# Mutating a nanobody against an actinomycete NIPSNAP protein

The starting nanobody lay with its CDR3 along a strand of the target, a NIPSNAP family protein from Actinomycetes. Binder Glu107, Glu109 and framework Trp111 made backbone hydrogen bonds to target Arg93, Tyr91 and Leu89, respectively. Binder Tyr98, Arg100 and Phe105 reached a helix carrying target Leu59, Glu63 and Arg66. All structures and binding outcomes here were computed, and none was measured.

Target: MITCVVDYTIDAAKVAEFERFAQRWIELVNEHGGTHHGYFLPSEGASDKALALFSFPSLAAYEEYRQLFGVHPDFVAADKIRDDSGCVLRYERSFMRPLLPD

Starting nanobody: QVQLVESGGGLVQPGGSLRLSCAASGITISDATVGWYRQAPGKQRELVARSNSDGSTEYADSVKGRFTISRDNDKSTVYLQMNSLKPEDTAVYYCNIYLRDPKYFREIESWGQGTQVTVSS

Numbering is sequential along each chain, with no antibody scheme. Every mutation was in the binder's CDR3, and the parent sequence means the best design up to that step.

## Step 1: Phe105His + Arg106Tyr + Ile108Val

Phe105 rested on target Leu59. Arg106 and Ile108 leaned on target Glu92, with Arg106 forming a salt bridge. For predicted binding, this set was an improvement, and it became the parent sequence.

His105 kept Leu59, added target Phe95 and hydrogen-bonded to Glu63. Tyr106 hydrogen-bonded to Glu92, and Val108 still packed there. Polar rings may suit this mixed greasy and acidic surface, though the individual contributions were not separated.

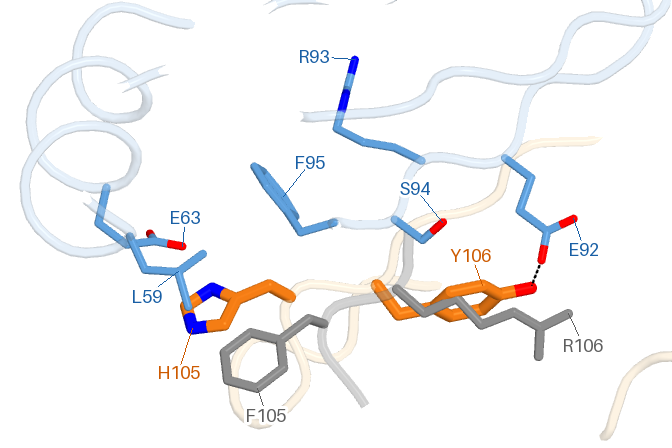
Phe105His and Arg106Tyr near target Leu59, Glu63, Glu92 and Phe95, with old side chains gray, new ones orange and target residues blue. The close-ups each come from a single predicted structure, whose polar contacts are dashed; the text goes by what most predictions agree on, which may be fewer bonds.

## Step 2: Tyr98Ile + Tyr106Arg

Tyr98 hydrogen-bonded to target Arg66, and Tyr106 to target Glu92. The computed verdict was severe impairment, so the parent stayed.

No reliable pose emerged. Losing both hydroxyl-bearing rings is a plausible cause, but neither could be blamed separately.

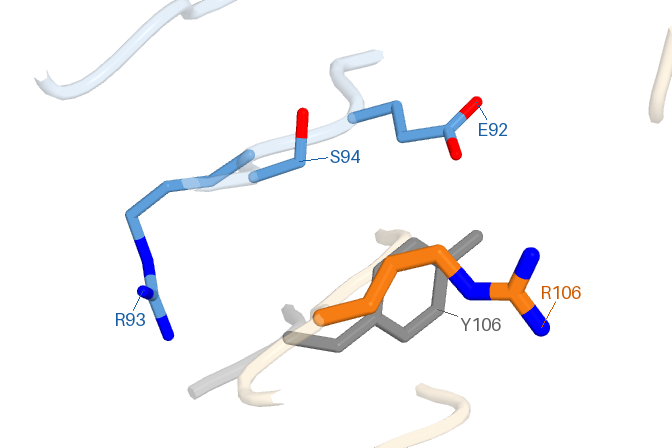
Tyr106Arg beside target Glu92, Arg93 and Ser94.

## Step 3: Arg100Ser + Glu109Leu

Arg100 formed a salt bridge with target Glu63 while lying against the like-charged Arg66. Glu109 packed and paired its backbone with target Tyr91. With these mutations, predicted affinity fell sharply, and both were dropped.

The binder could not be placed with confidence, leaving no contacts to explain the loss.

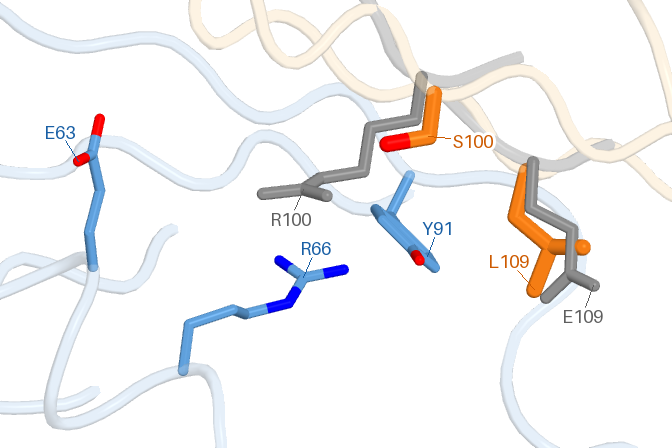
Arg100Ser and Glu109Leu with target Glu63, Arg66 and Tyr91.

## Step 4: Tyr106Phe + Glu107Asp

Tyr106 hydrogen-bonded to target Glu92. Glu107 bridged target Arg66 and Arg93, and both packed against and hydrogen-bonded to Tyr91. The prediction flagged an affinity loss, and the parent stood.

Phe106 still packed on Glu92 but had no hydroxyl to offer it. Asp107 retained the salt bridges and lost Tyr91. Either loss could have mattered.

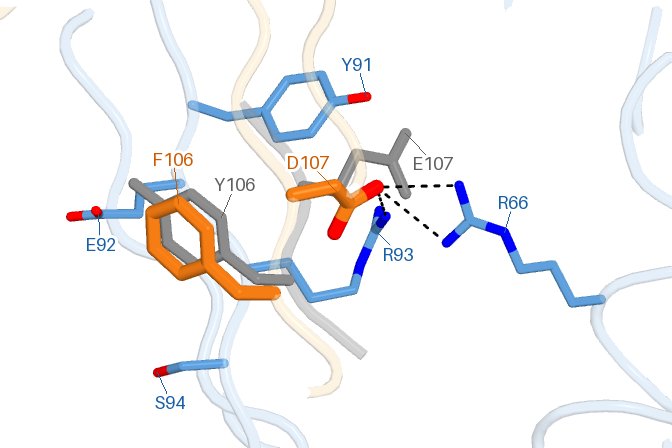
Tyr106Phe and Glu107Asp among target Arg66, Tyr91, Glu92 and Arg93.

## Step 5: Tyr98Asn + Glu107Asn + Ser110Gly

Tyr98 and Glu107 both engaged target Arg66, while Ser110 sat against target Arg90. Introducing these gave much looser modelled binding, and they were discarded.

The pose was too uncertain to read. Neutralizing the acid between the target's arginines may have contributed, as may a more flexible backbone at 110.

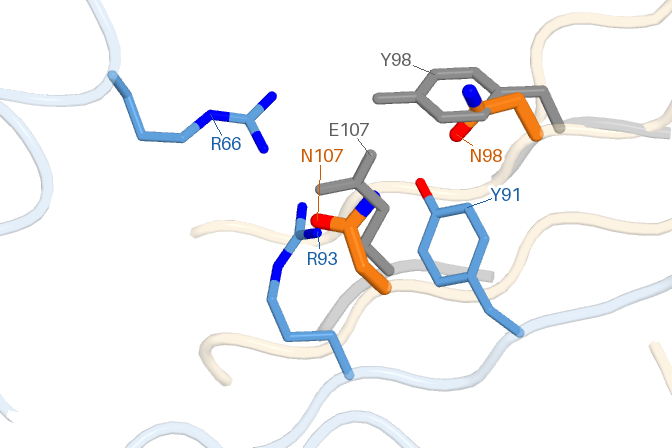
Tyr98Asn and Glu107Asn near target Arg66, Tyr91 and Arg93.

## Step 6: Tyr104Thr

Tyr104 had no consistent contact with the target. Following the mutation, the complex was predicted to be more stable, and Thr104 joined the parent sequence.

Thr104 only grazed target Leu59 and Phe95. However, binder His105 gained packing on target Tyr62, while binder Arg100 lost its salt bridge to Glu63. The benefit was probably indirect, with the loop settling differently.

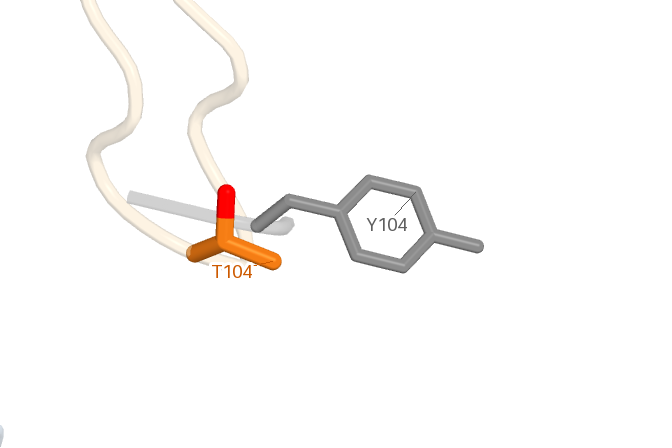
Tyr104Thr, with no target residue close enough to draw.

## Step 7: Tyr106Arg

Tyr106 hydrogen-bonded to target Glu92 and lay against Glu92 and Ser94. In predicted binding, this reversion was a large step backward, so tyrosine stayed.

Arg106 formed a salt bridge with Glu92, and binder Arg100 regained its own with Glu63. Yet the Ser94 contact disappeared, as did His105's packing on target Tyr62. The ring's fit apparently mattered more than complementary charge.

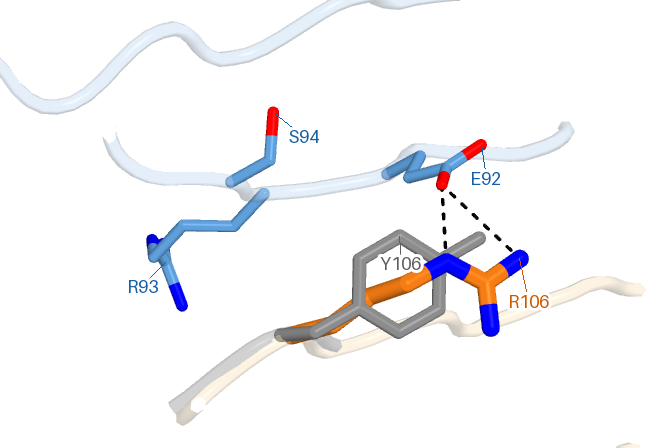
Tyr106Arg against target Glu92, Arg93 and Ser94.

## Step 8: Arg100Tyr + Glu107Asp

Arg100 pressed against target Arg66, positive against positive. Glu107 engaged target Arg66, Tyr91 and Arg93. The computed verdict was improvement, and both mutations were carried forward.

Tyr100 packed on Arg66 and hydrogen-bonded to it, while Asp107 this time preserved all the glutamate's contacts. Replacing repulsion with a hydrogen bond is an attractive explanation, although neither mutation was tested alone.

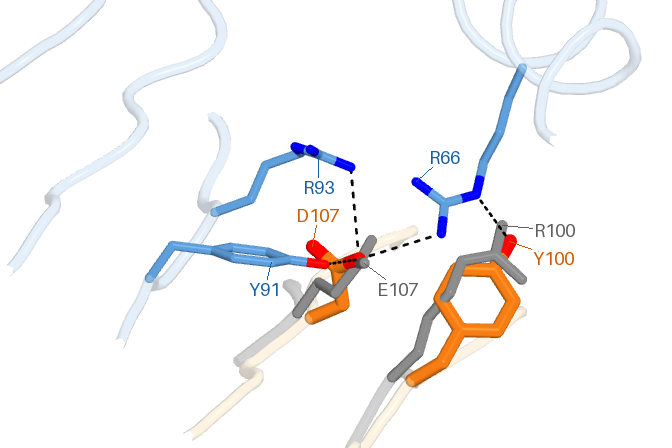
Arg100Tyr and Glu107Asp around target Arg66, Tyr91 and Arg93.

## Step 9: Tyr100Ser

Tyr100 packed against and hydrogen-bonded to target Arg66. With serine there, predicted affinity fell, and Tyr100 was retained.

Ser100 scarcely reached Arg66, and binder Asp107 lost its hydrogen bond to target Tyr91. Serine is also uncharged, so tyrosine likely supplied useful reach and packing beyond simply avoiding repulsion.

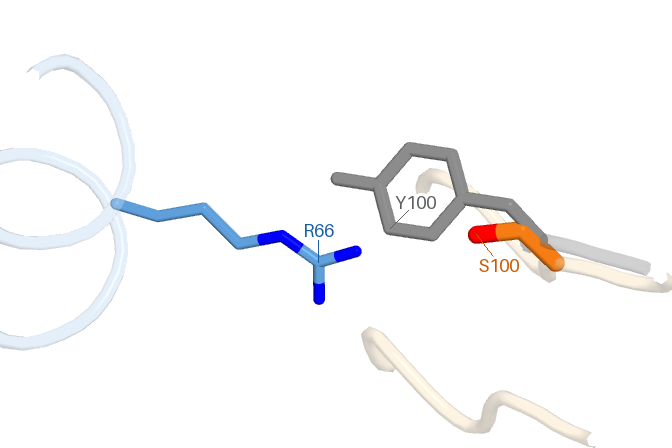
Tyr100Ser next to target Arg66.

## Step 10: Tyr106Thr

Tyr106 spanned target Glu92, Arg93 and Ser94, hydrogen-bonding to Glu92. The prediction flagged a large affinity loss, leaving the parent unchanged.

Thr106 touched Arg93 and Ser94 but missed Glu92. Binder His105 and Asp107 lost packing on target Tyr62 and Tyr91, respectively, and a new hydrogen bond from framework Gln44 to target Lys80 did not compensate. A hydroxyl on so short a side chain seemed insufficient.

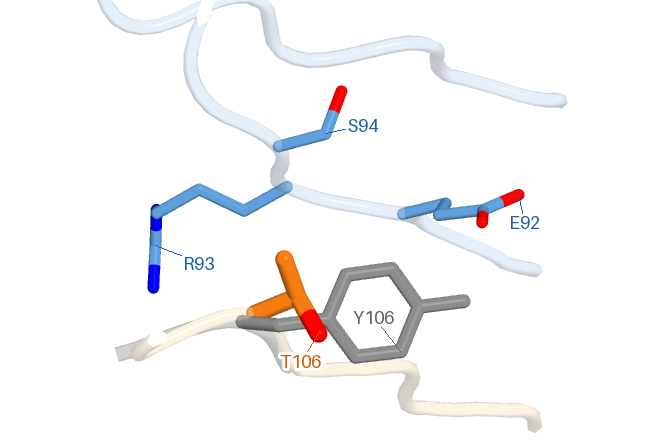
Tyr106Thr alongside target Glu92, Arg93 and Ser94.

## Step 11: Asp107Ala + Glu109Gln

Asp107 bridged target Arg66 and Arg93 and contacted Tyr91, with which Glu109 paired its backbone. The pair gave looser modelled binding and was not kept.

Both backbone pairings survived, and binder His105 added a backbone hydrogen bond to Arg93. Ala107, however, lost the salt bridges and Tyr91. Since Gln109 kept its predecessor's contacts, the missing acid at 107 was the likelier cause.

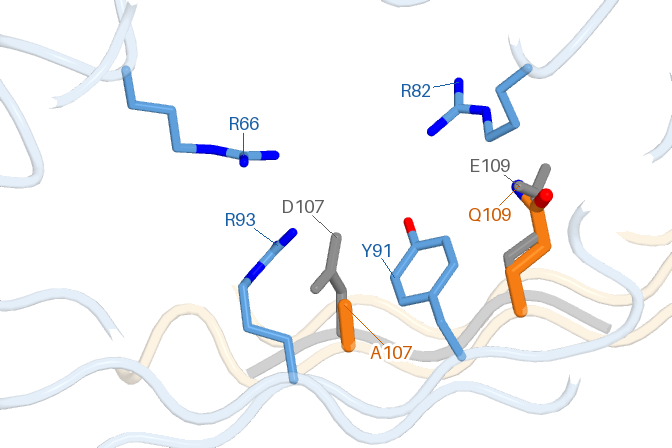
Asp107Ala and Glu109Gln with target Arg66, Arg82, Tyr91 and Arg93.

## Step 12: Tyr100Phe + Asp107Asn + Glu109Pro

Tyr100 and Asp107 held target Arg66, and Glu109 hydrogen-bonded through its backbone to target Tyr91. Following these mutations, the predicted complex was far less stable, and the parent remained.

No trustworthy pose was found. Proline lacks the backbone NH used in strand pairing, but the lost hydroxyl and charge were also suspects.

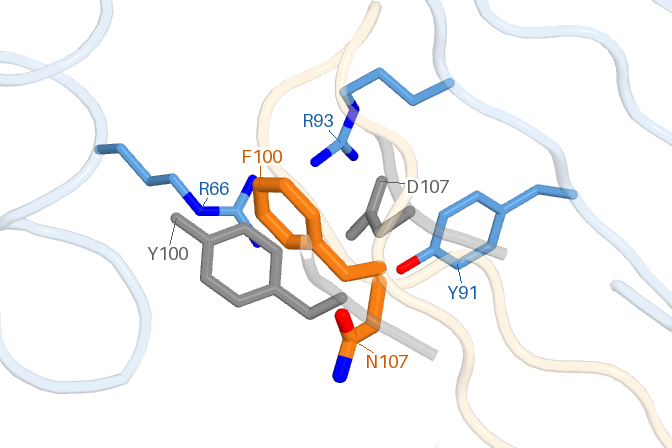
Tyr100Phe and Asp107Asn, laid onto the earlier design's pose, near target Arg66, Tyr91 and Arg93.

## Step 13: Tyr98Met

Tyr98 hydrogen-bonded to target Arg66. For predicted binding, methionine was a step backward and was set aside.

Met98 made no lasting target contact, suggesting that the tyrosine's hydrogen bond was useful.

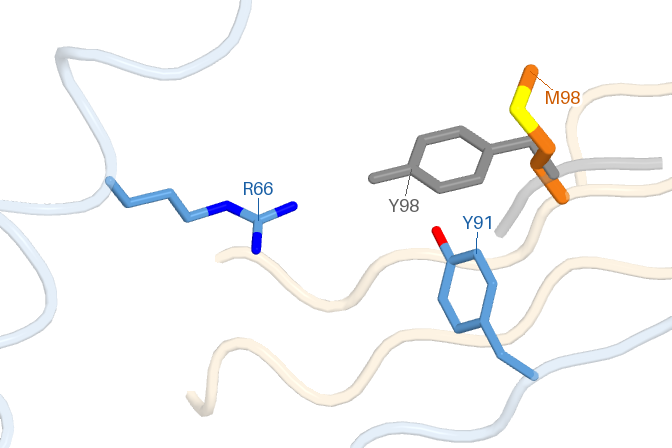
Tyr98Met near target Arg66 and Tyr91.

## Step 14: His105Tyr

His105 nestled among target Leu59, Tyr62, Glu63 and Phe95, hydrogen-bonding to Glu63. The computed verdict was essentially no change, so histidine stayed.

Tyr105 reproduced those contacts and also touched Arg66. Either polar ring appeared to serve, and the extra contact brought no clear benefit.

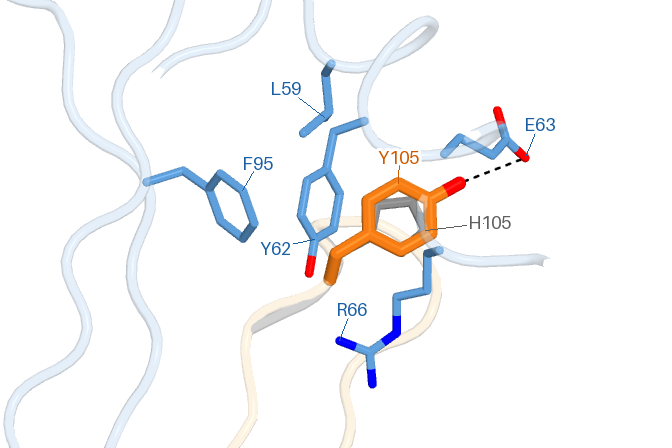
His105Tyr among target Leu59, Tyr62, Glu63, Arg66 and Phe95.

## Step 15: Thr104Val + Asp107Glu + Ser110Tyr

Thr104 brushed target Leu59 and Phe95, Asp107 bridged Arg66 and Arg93, and Ser110 lay on Arg90. With these mutations, predicted affinity dropped steeply, and none was adopted.

Glu107 and Tyr110 kept their predecessors' contacts, while Val104 made no steady one. Binder His105 lost target Tyr62, and Tyr106 lost Ser94. The loop may have shifted, but these modest changes do not fully explain so large a drop.

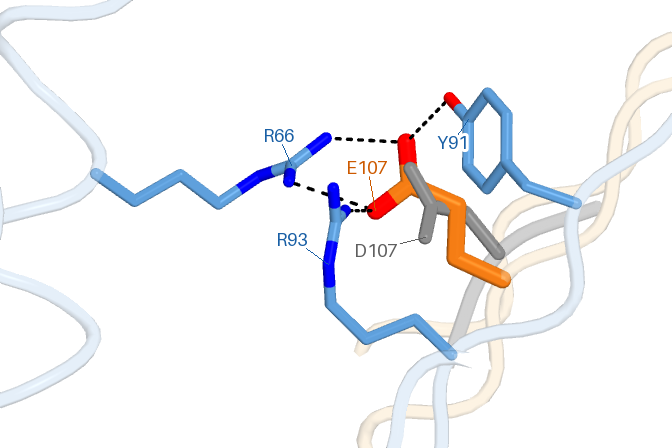
Asp107Glu beside target Arg66, Tyr91 and Arg93.

## Step 16: Lys103Ser + Tyr106Arg

Lys103 only skimmed target Leu59, whereas Tyr106 covered target Glu92 through Ser94. The prediction flagged a large affinity loss, and the parent held.

Ser103 had no steady contact, and Arg106 touched only Ser94. Binder His105 lost target Tyr62, and Asp107 lost Tyr91. Given step 7, the arginine probably accounted for much of the damage.

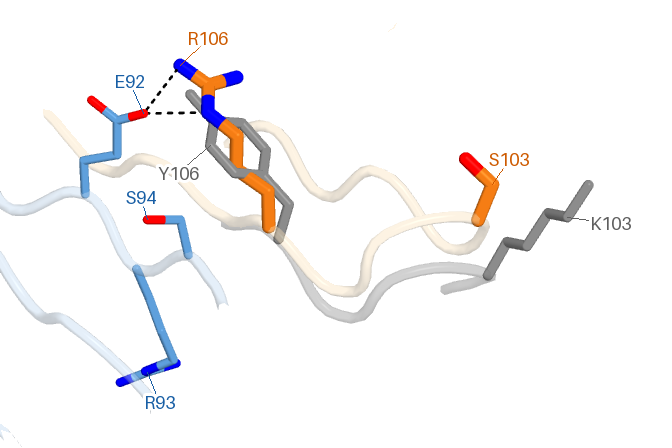
Lys103Ser and Tyr106Arg, shown with target Glu92, Arg93 and Ser94.

## The resulting design and the target's preferences

The best design came from step 8 and carried Arg100Tyr + Tyr104Thr + Phe105His + Arg106Tyr + Glu107Asp + Ile108Val. Its predicted binding was far better than the start's, with a confidently modelled interface.

Final nanobody: QVQLVESGGGLVQPGGSLRLSCAASGITISDATVGWYRQAPGKQRELVARSNSDGSTEYADSVKGRFTISRDNDKSTVYLQMNSLKPEDTAVYYCNIYLYDPKTHYDVESWGQGTQVTVSS

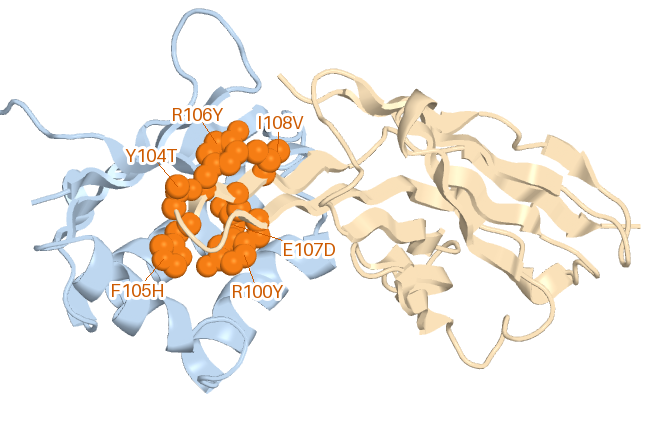
The whole final complex, with the target pale blue, the binder pale orange and side chains that differ from the start as orange spheres.

The predictions favor a binder that pairs with the target's Leu89 to Arg93 strand through the backbone at 107, 109 and 111. Around target Arg66, they favor tyrosines at 98 and 100 and an acid at 107 that also reaches Arg93. Position 105 suits a polar ring, histidine or tyrosine, that packs by Leu59 and Phe95 while hydrogen-bonding to Glu63. Position 106 wants tyrosine against Glu92, and threonine beat tyrosine at the peripheral position 104.

They argue against arginine or threonine at 106, serine at 100 and methionine at 98. Neutral residues at 107, proline at 109 and glycine or tyrosine at 110 also look risky, although those were tested only alongside other mutations.